# A nanobody against a helix-turn-helix regulator

Near the end of one helix of this target, a helix-turn-helix transcriptional regulator from Gemmatimonadota, an arginine stands between two alanines. Its side chain offers a greasy stem for packing and a charged tip for hydrogen bonding.

The target, possibly one domain of a larger protein: MNTIVSTSRTPDVLRELGARLKTVRLRQNLRVKDLAARAGVGARTIDRMEAGYSVGTDTLVRIMRGLGRIQAFEAFIPPPEPSPYEIDRLKGKQRQRASRRPPPESGS

The starting nanobody: QVQLQESGGGLVQAGGSLRLSCAASGSISSFNSMGWYRQAPGKQREFVAISQGSWTNYAGSVKGRFTISRDNAKNTVYLQMNSLEPEDTAVYYCNVLKGPGGYWGQGTQVTVSA

Computed backbone of the complex, before any changes:
Amino acid sequence: MNTIVSTSRTPDVLRELGARLKTVRLRQNLRVKDLAARAGVGARTIDRMEAGYSVGTDTLVRIMRGLGRIQAFEAFIPPPEPSPYEIDRLKGKQRQRASRRPPPESGS
Amino acid sequence: QVQLQESGGGLVQAGGSLRLSCAASGSISSFNSMGWYRQAPGKQREFVAISQGSWTNYAGSVKGRFTISRDNAKNTVYLQMNSLEPEDTAVYYCNVLKGPGGYWGQGTQVTVSA
């Protein structure tokens, strides 16, 4: 397995991601058709992903879920958090009367 | 290490119902995948159902007849099998995915007689 670094090219990253996914699948004792069935995709789609071919993002999500790794996306693209500046701006807006548009809702 | 104990298999007439259970030992969160596969004599293992968090998925052949559920407090997954057919006869295996690892039970026999 190769390290992914800031200078890695896209085709090399795709091949490495495919190889890593295959390794995880094999450690889980899943055949290609086992993963394909749990993910709701075709077996050819799994083969293509593992070989480093491009797949759609919906396919990537389905495959990661089939591997039991859907929560990896929380680390991959975390939910955006308000900055301290954005938090202060939201709190200050609640002090003022609405000028024309409601301010963004805070919380949940 | 995750150890799995399946139960609830048996002999049932066509049209009947069975509920399978699989208790997992060790630390399992609601986000770990738990599911069921089956293998009929002379056939390859096939996917039946999976539960991960609030997400579930089913093989087309069992959709509408089988329901997967889990009790996360007991680390247990269930498979409610209704409207059973002779073609559902198989050894049913529990599966748990945790981190990079996959864990499988020993299987429980389900036999559906005509």

Residues are numbered sequentially along each chain, without an antibody numbering scheme. Every structure and binding outcome here comes from prediction, and none from measurement. Each design makes one edit to the reference, the best nanobody so far, which is initially the starting sequence.

## P100R

The edit puts arginine at P100 in CDR3. The starting nanobody cannot be placed reliably on the target, so the proline has no known partners. The change is predicted to be tolerated, without gain, and is not kept. The binding mode remains uncertain.

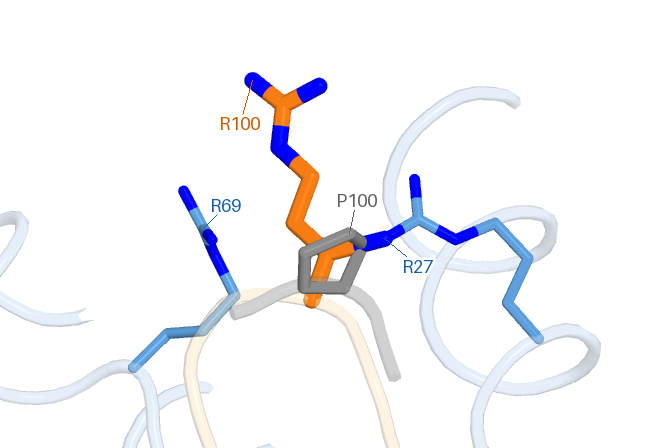
P100R near target R27 and R69, with the old side chain gray, the new one orange and target residues blue. Throughout, dashed lines are the polar contacts of just the one model drawn; a bond that most other predictions lack is treated as absent in the text.

## L97W

Tryptophan replaces CDR3's L97, whose contacts are likewise undefined. This design is expected to be a weaker binder. It also lacks a dependable placement, so excess bulk is only a possible cause.

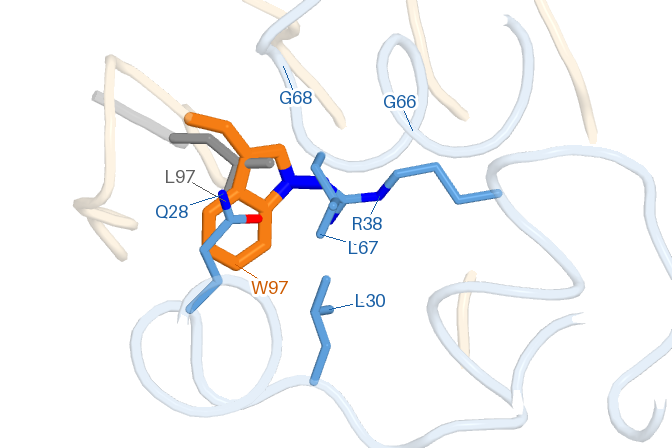
L97W with target Q28, L30, R38 and G66 to G68.

## L97P

The same unplaced leucine becomes proline, an edit predicted to be damaging. No contacts can be assigned, but proline removes a backbone NH and restricts the chain, which may distort CDR3.

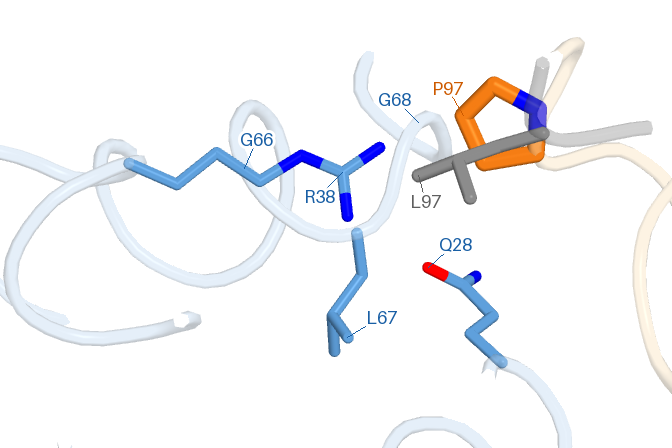
L97P with target Q28, R38 and G66 to G68.

## S33A

In CDR1, S33 has no established partner, and alanine removes its hydroxyl. The prediction is for a weaker binder. With neither version reliably docked, the reason is unclear.

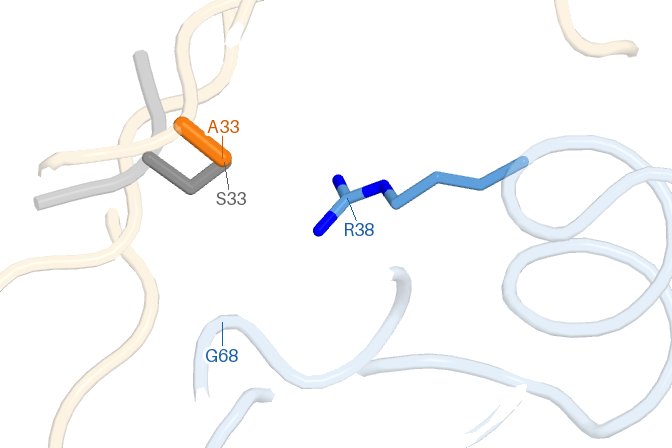
S33A beside target R38 and G68.

## S33T

Threonine keeps the hydroxyl of the still unplaced S33 and adds a methyl branch. The edit is predicted to be damaging. The pose stays unresolved, though a hydroxyl alone seems insufficient here.

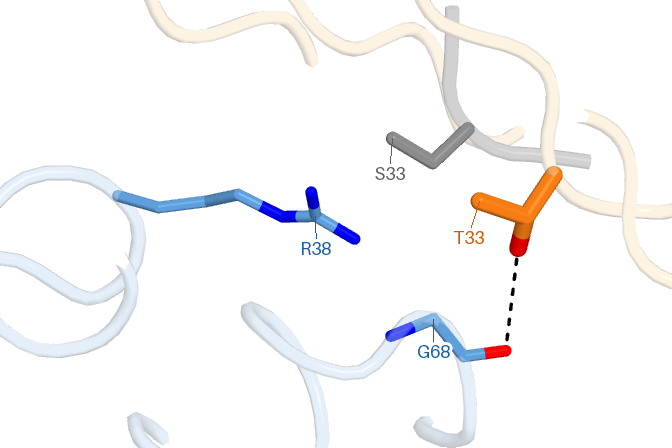
S33T beside target R38 and G68.

## S33L

Leucine brings a longer, nonpolar side chain to S33, whose contacts remain undefined. This is predicted to be advantageous, and the design becomes the reference. A credible complex emerges, with L33 resting against target R38. Leucine probably reaches the arginine's stem where serine, alanine and threonine fall short.

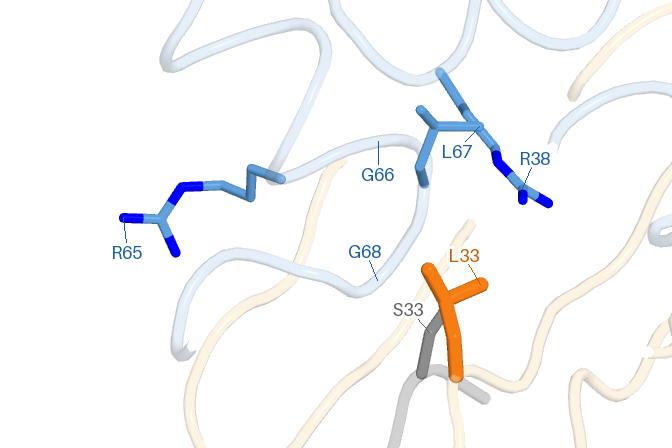
S33L with target R38 and R65 to G68.

## W55Y

CDR2's W55, which lies against target R65, becomes tyrosine. A weaker binder is expected. The placement turns uncertain, perhaps because the smaller ring gives arginine less surface to lie on.

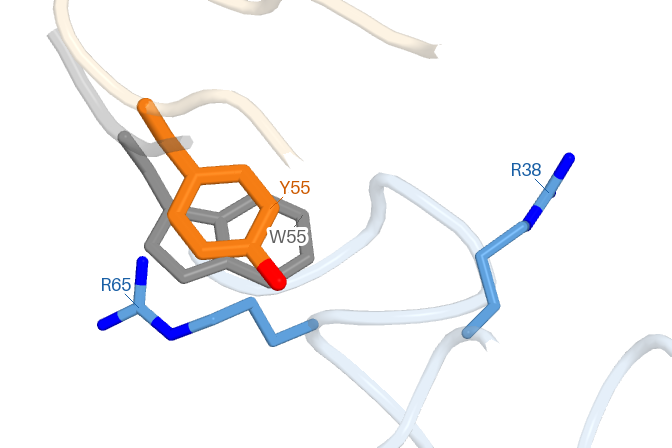
W55Y with target R38 and R65.

## L33Y

Tyrosine takes the place of L33 and its contact with target R38. The edit is predicted to be damaging, and the pose is no longer trustworthy. Position 33 seems to have a preferred size, with leucine between the short residues and this rigid ring.

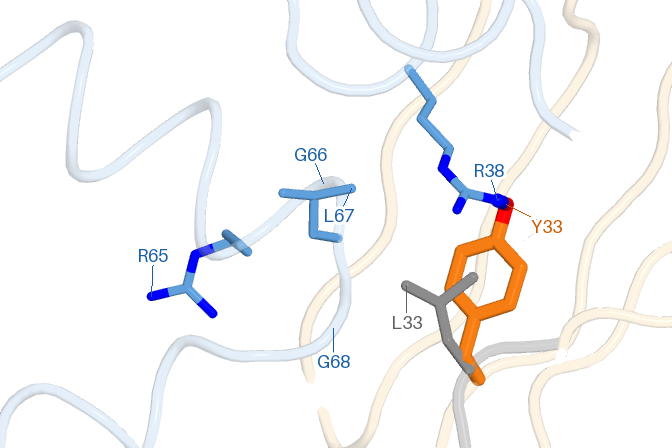
L33Y with target R38 and R65 to G68.

## G102Q

Glutamine replaces G102 in CDR3, whose backbone hydrogen-bonds to the backbone of target R27 and also to N29. The result is expected to be a much weaker binder, and it has no reliable pose. Such a close approach of main chains may leave no space for a side chain.

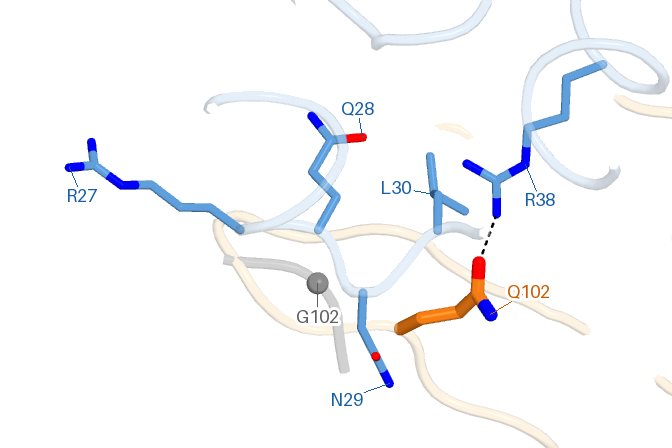
G102Q with target R27 to L30 and R38.

## P100Q

In the current reference, P100 only grazes target R27 and Q28. Changing it to glutamine is predicted to be advantageous, and this design takes over as the reference. Q100 hydrogen-bonds to R27, plausibly because a neutral amide can accept a bond from arginine. The earlier R100 could not do so, although it was tried before L33 was present.

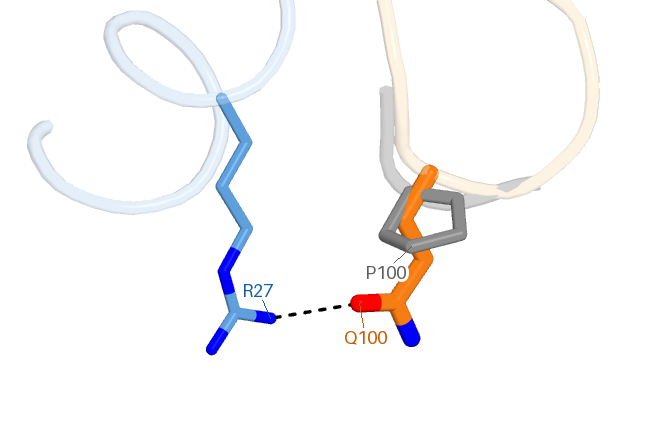
P100Q beside target R27.

## G102V

Valine is substituted for G102, the backbone partner of target R27 and N29. It is predicted to be severely damaging. The nanobody loses its defined position, and a branch so near the main chain could well push the loop away.

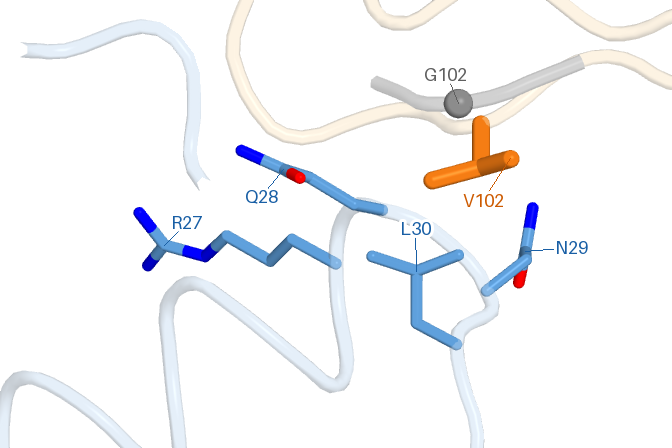
G102V laid onto the reference pose, with target R27 to L30.

## L97F

L97, now seen nestling against target Q28, becomes phenylalanine. This design is expected to be a far weaker binder, and its docking is unresolved. Together with tryptophan, it suggests that aromatic rings fit this space poorly.

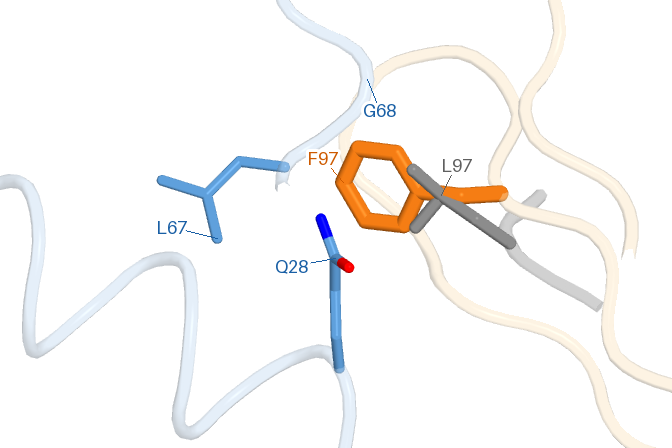
L97F with target Q28, L67 and G68.

## G102A

Alanine adds just a methyl group to G102, where the backbone meets target R27 and N29. The edit is predicted to be highly damaging, leaving no dependable complex. Either any side chain crowds the contact, or the loop needs backbone angles that only glycine readily adopts.

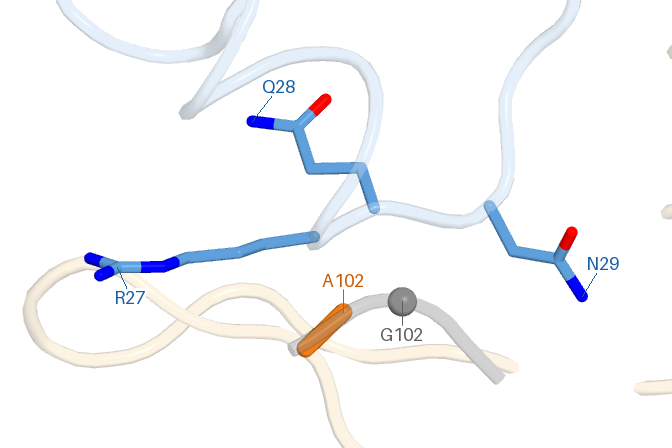
G102A with target R27, Q28 and N29.

## Q100F

Phenylalanine replaces Q100, the hydrogen-bonding partner of target R27. Much weaker binding is expected, and the pose becomes doubtful. The ring cannot reproduce the amide's bond, but proline held a pose without it, so bulk may also contribute.

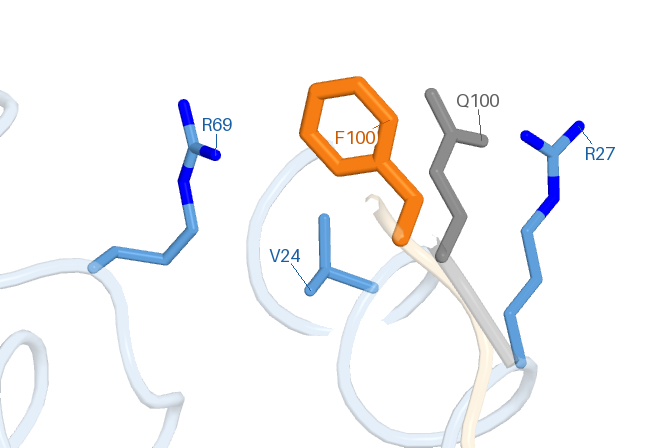
Q100F with target V24, R27 and R69.

## N57V

In CDR2, N57 hydrogen-bonds to the backbone of target R38. Exchanging it for valine is predicted to be very damaging, and no convincing placement remains. Backbone carbonyls near a helix end often need an outside donor, which asparagine can supply and valine's side chain cannot.

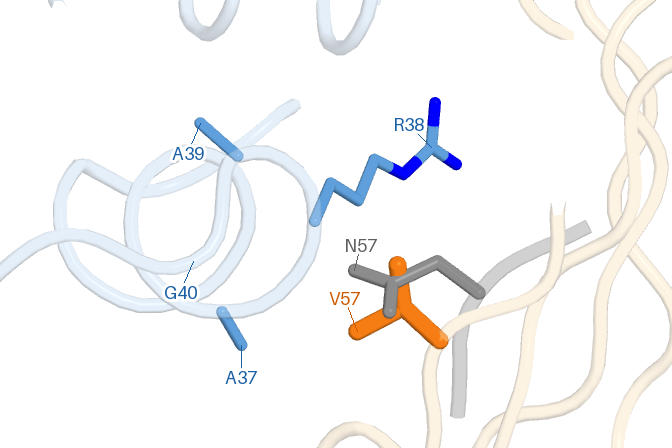
N57V with target A37 to G40.

## I50A

I50 in CDR2 presses against target R38, and alanine trims it to a methyl group. The design is expected to be a much stronger binder and becomes the reference. A50 still touches R38, so the contacts alone do not explain the gain. Isoleucine may have crowded the arginine, with alanine letting it settle deeper.

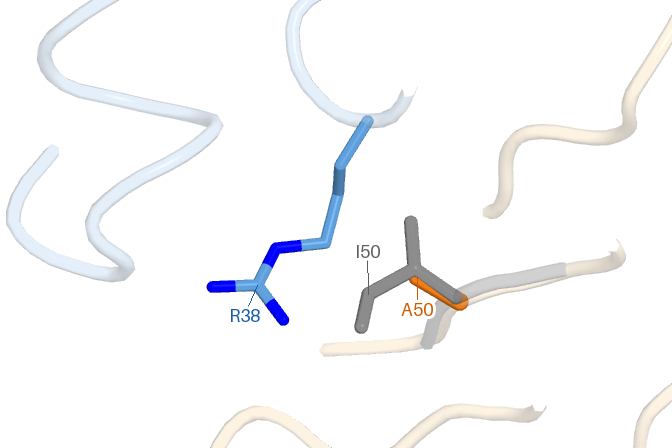
I50A beside target R38.

## G101L

Leucine replaces G101, a CDR3 residue that merely brushes target R27 and Q28. The edit is predicted to be tolerated, and the reference is unchanged. L101 leans on R27 to no net benefit. Unlike its neighbor at 102, this position apparently has room to spare.

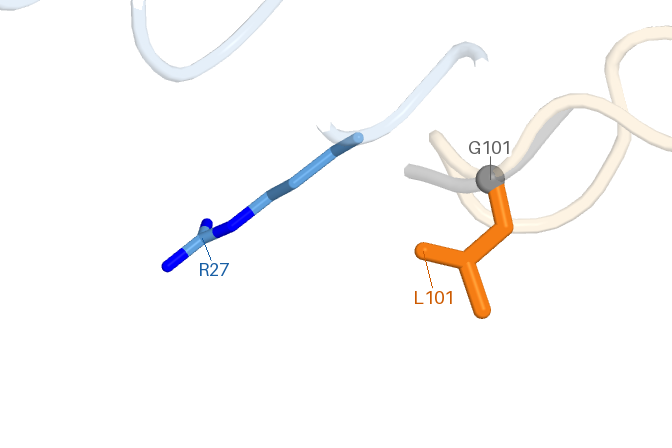
G101L beside target R27.

## L97I

Isoleucine rearranges the branching of L97, which sits against target Q28. Predicted binding is about the same, so leucine stays. I97 keeps the Q28 contact, suggesting that an aliphatic chain of this size serves where proline and the aromatics do not.

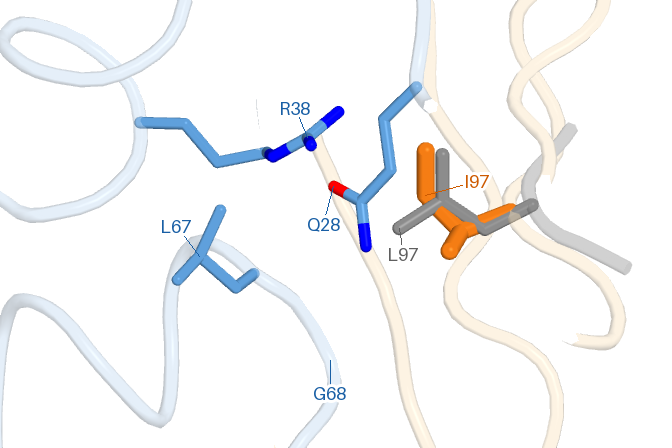
L97I with target Q28, R38, L67 and G68.

## G102T

Threonine offers a hydroxyl in place of G102, whose backbone still bonds to target R27 and N29. The edit is predicted to be severely damaging, and the placement is again unreliable. Small or large, polar or nonpolar, every replacement tried points to a need for glycine itself.

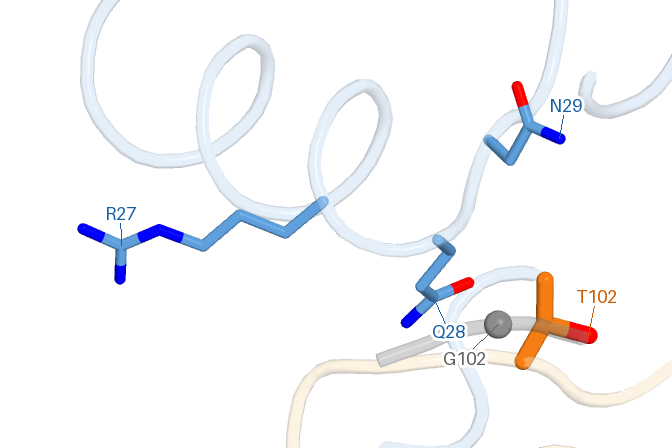
G102T with target R27, Q28 and N29.

## The resulting nanobody

The best design carries S33L, I50A and P100Q: QVQLQESGGGLVQAGGSLRLSCAASGSISSFNLMGWYRQAPGKQREFVAASQGSWTNYAGSVKGRFTISRDNAKNTVYLQMNSLEPEDTAVYYCNVLKGQGGYWGQGTQVTVSA

It is expected to be a far stronger binder than the starting nanobody, although its modelled interface is only moderately certain.

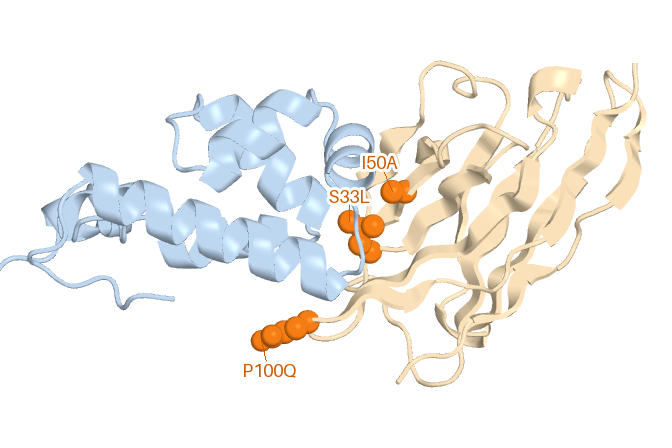
The whole complex, with the target pale blue, the nanobody pale orange and side chains that differ from the start as orange spheres.

## What the target wants

The predictions favor a binder built around target R38. Binder L33, F47 and A50 pack against it, N95 hydrogen-bonds to it, and N57 bonds to its backbone. Position 33 does best with leucine, which also reaches target G68, position 50 with a small side chain, and position 57 with its amide. Nearby, W55 provides a broad ring for target R65, and Q52 bonds to the backbone of G68.

Along target R27 to N29, the predictions favor leucine or isoleucine at binder position 97, a neutral amide at 100 and glycine at 102, while 101 accepts either glycine or leucine.

The binder's framework completes the modelled interface, though no edit tests it. Y37 bonds to the backbone of target D34, Q44 to K33, and W104 to the backbone of N29. Binder R45 forms a salt bridge with D34 and a backbone hydrogen bond to R31, despite the like charge of that arginine.

The changes to avoid, by these predictions, are short side chains or tyrosine at 33, a return to isoleucine at 50, tyrosine at 55, valine at 57, aromatics or proline at 97, phenylalanine at 100 and, most consistently, any side chain at 102.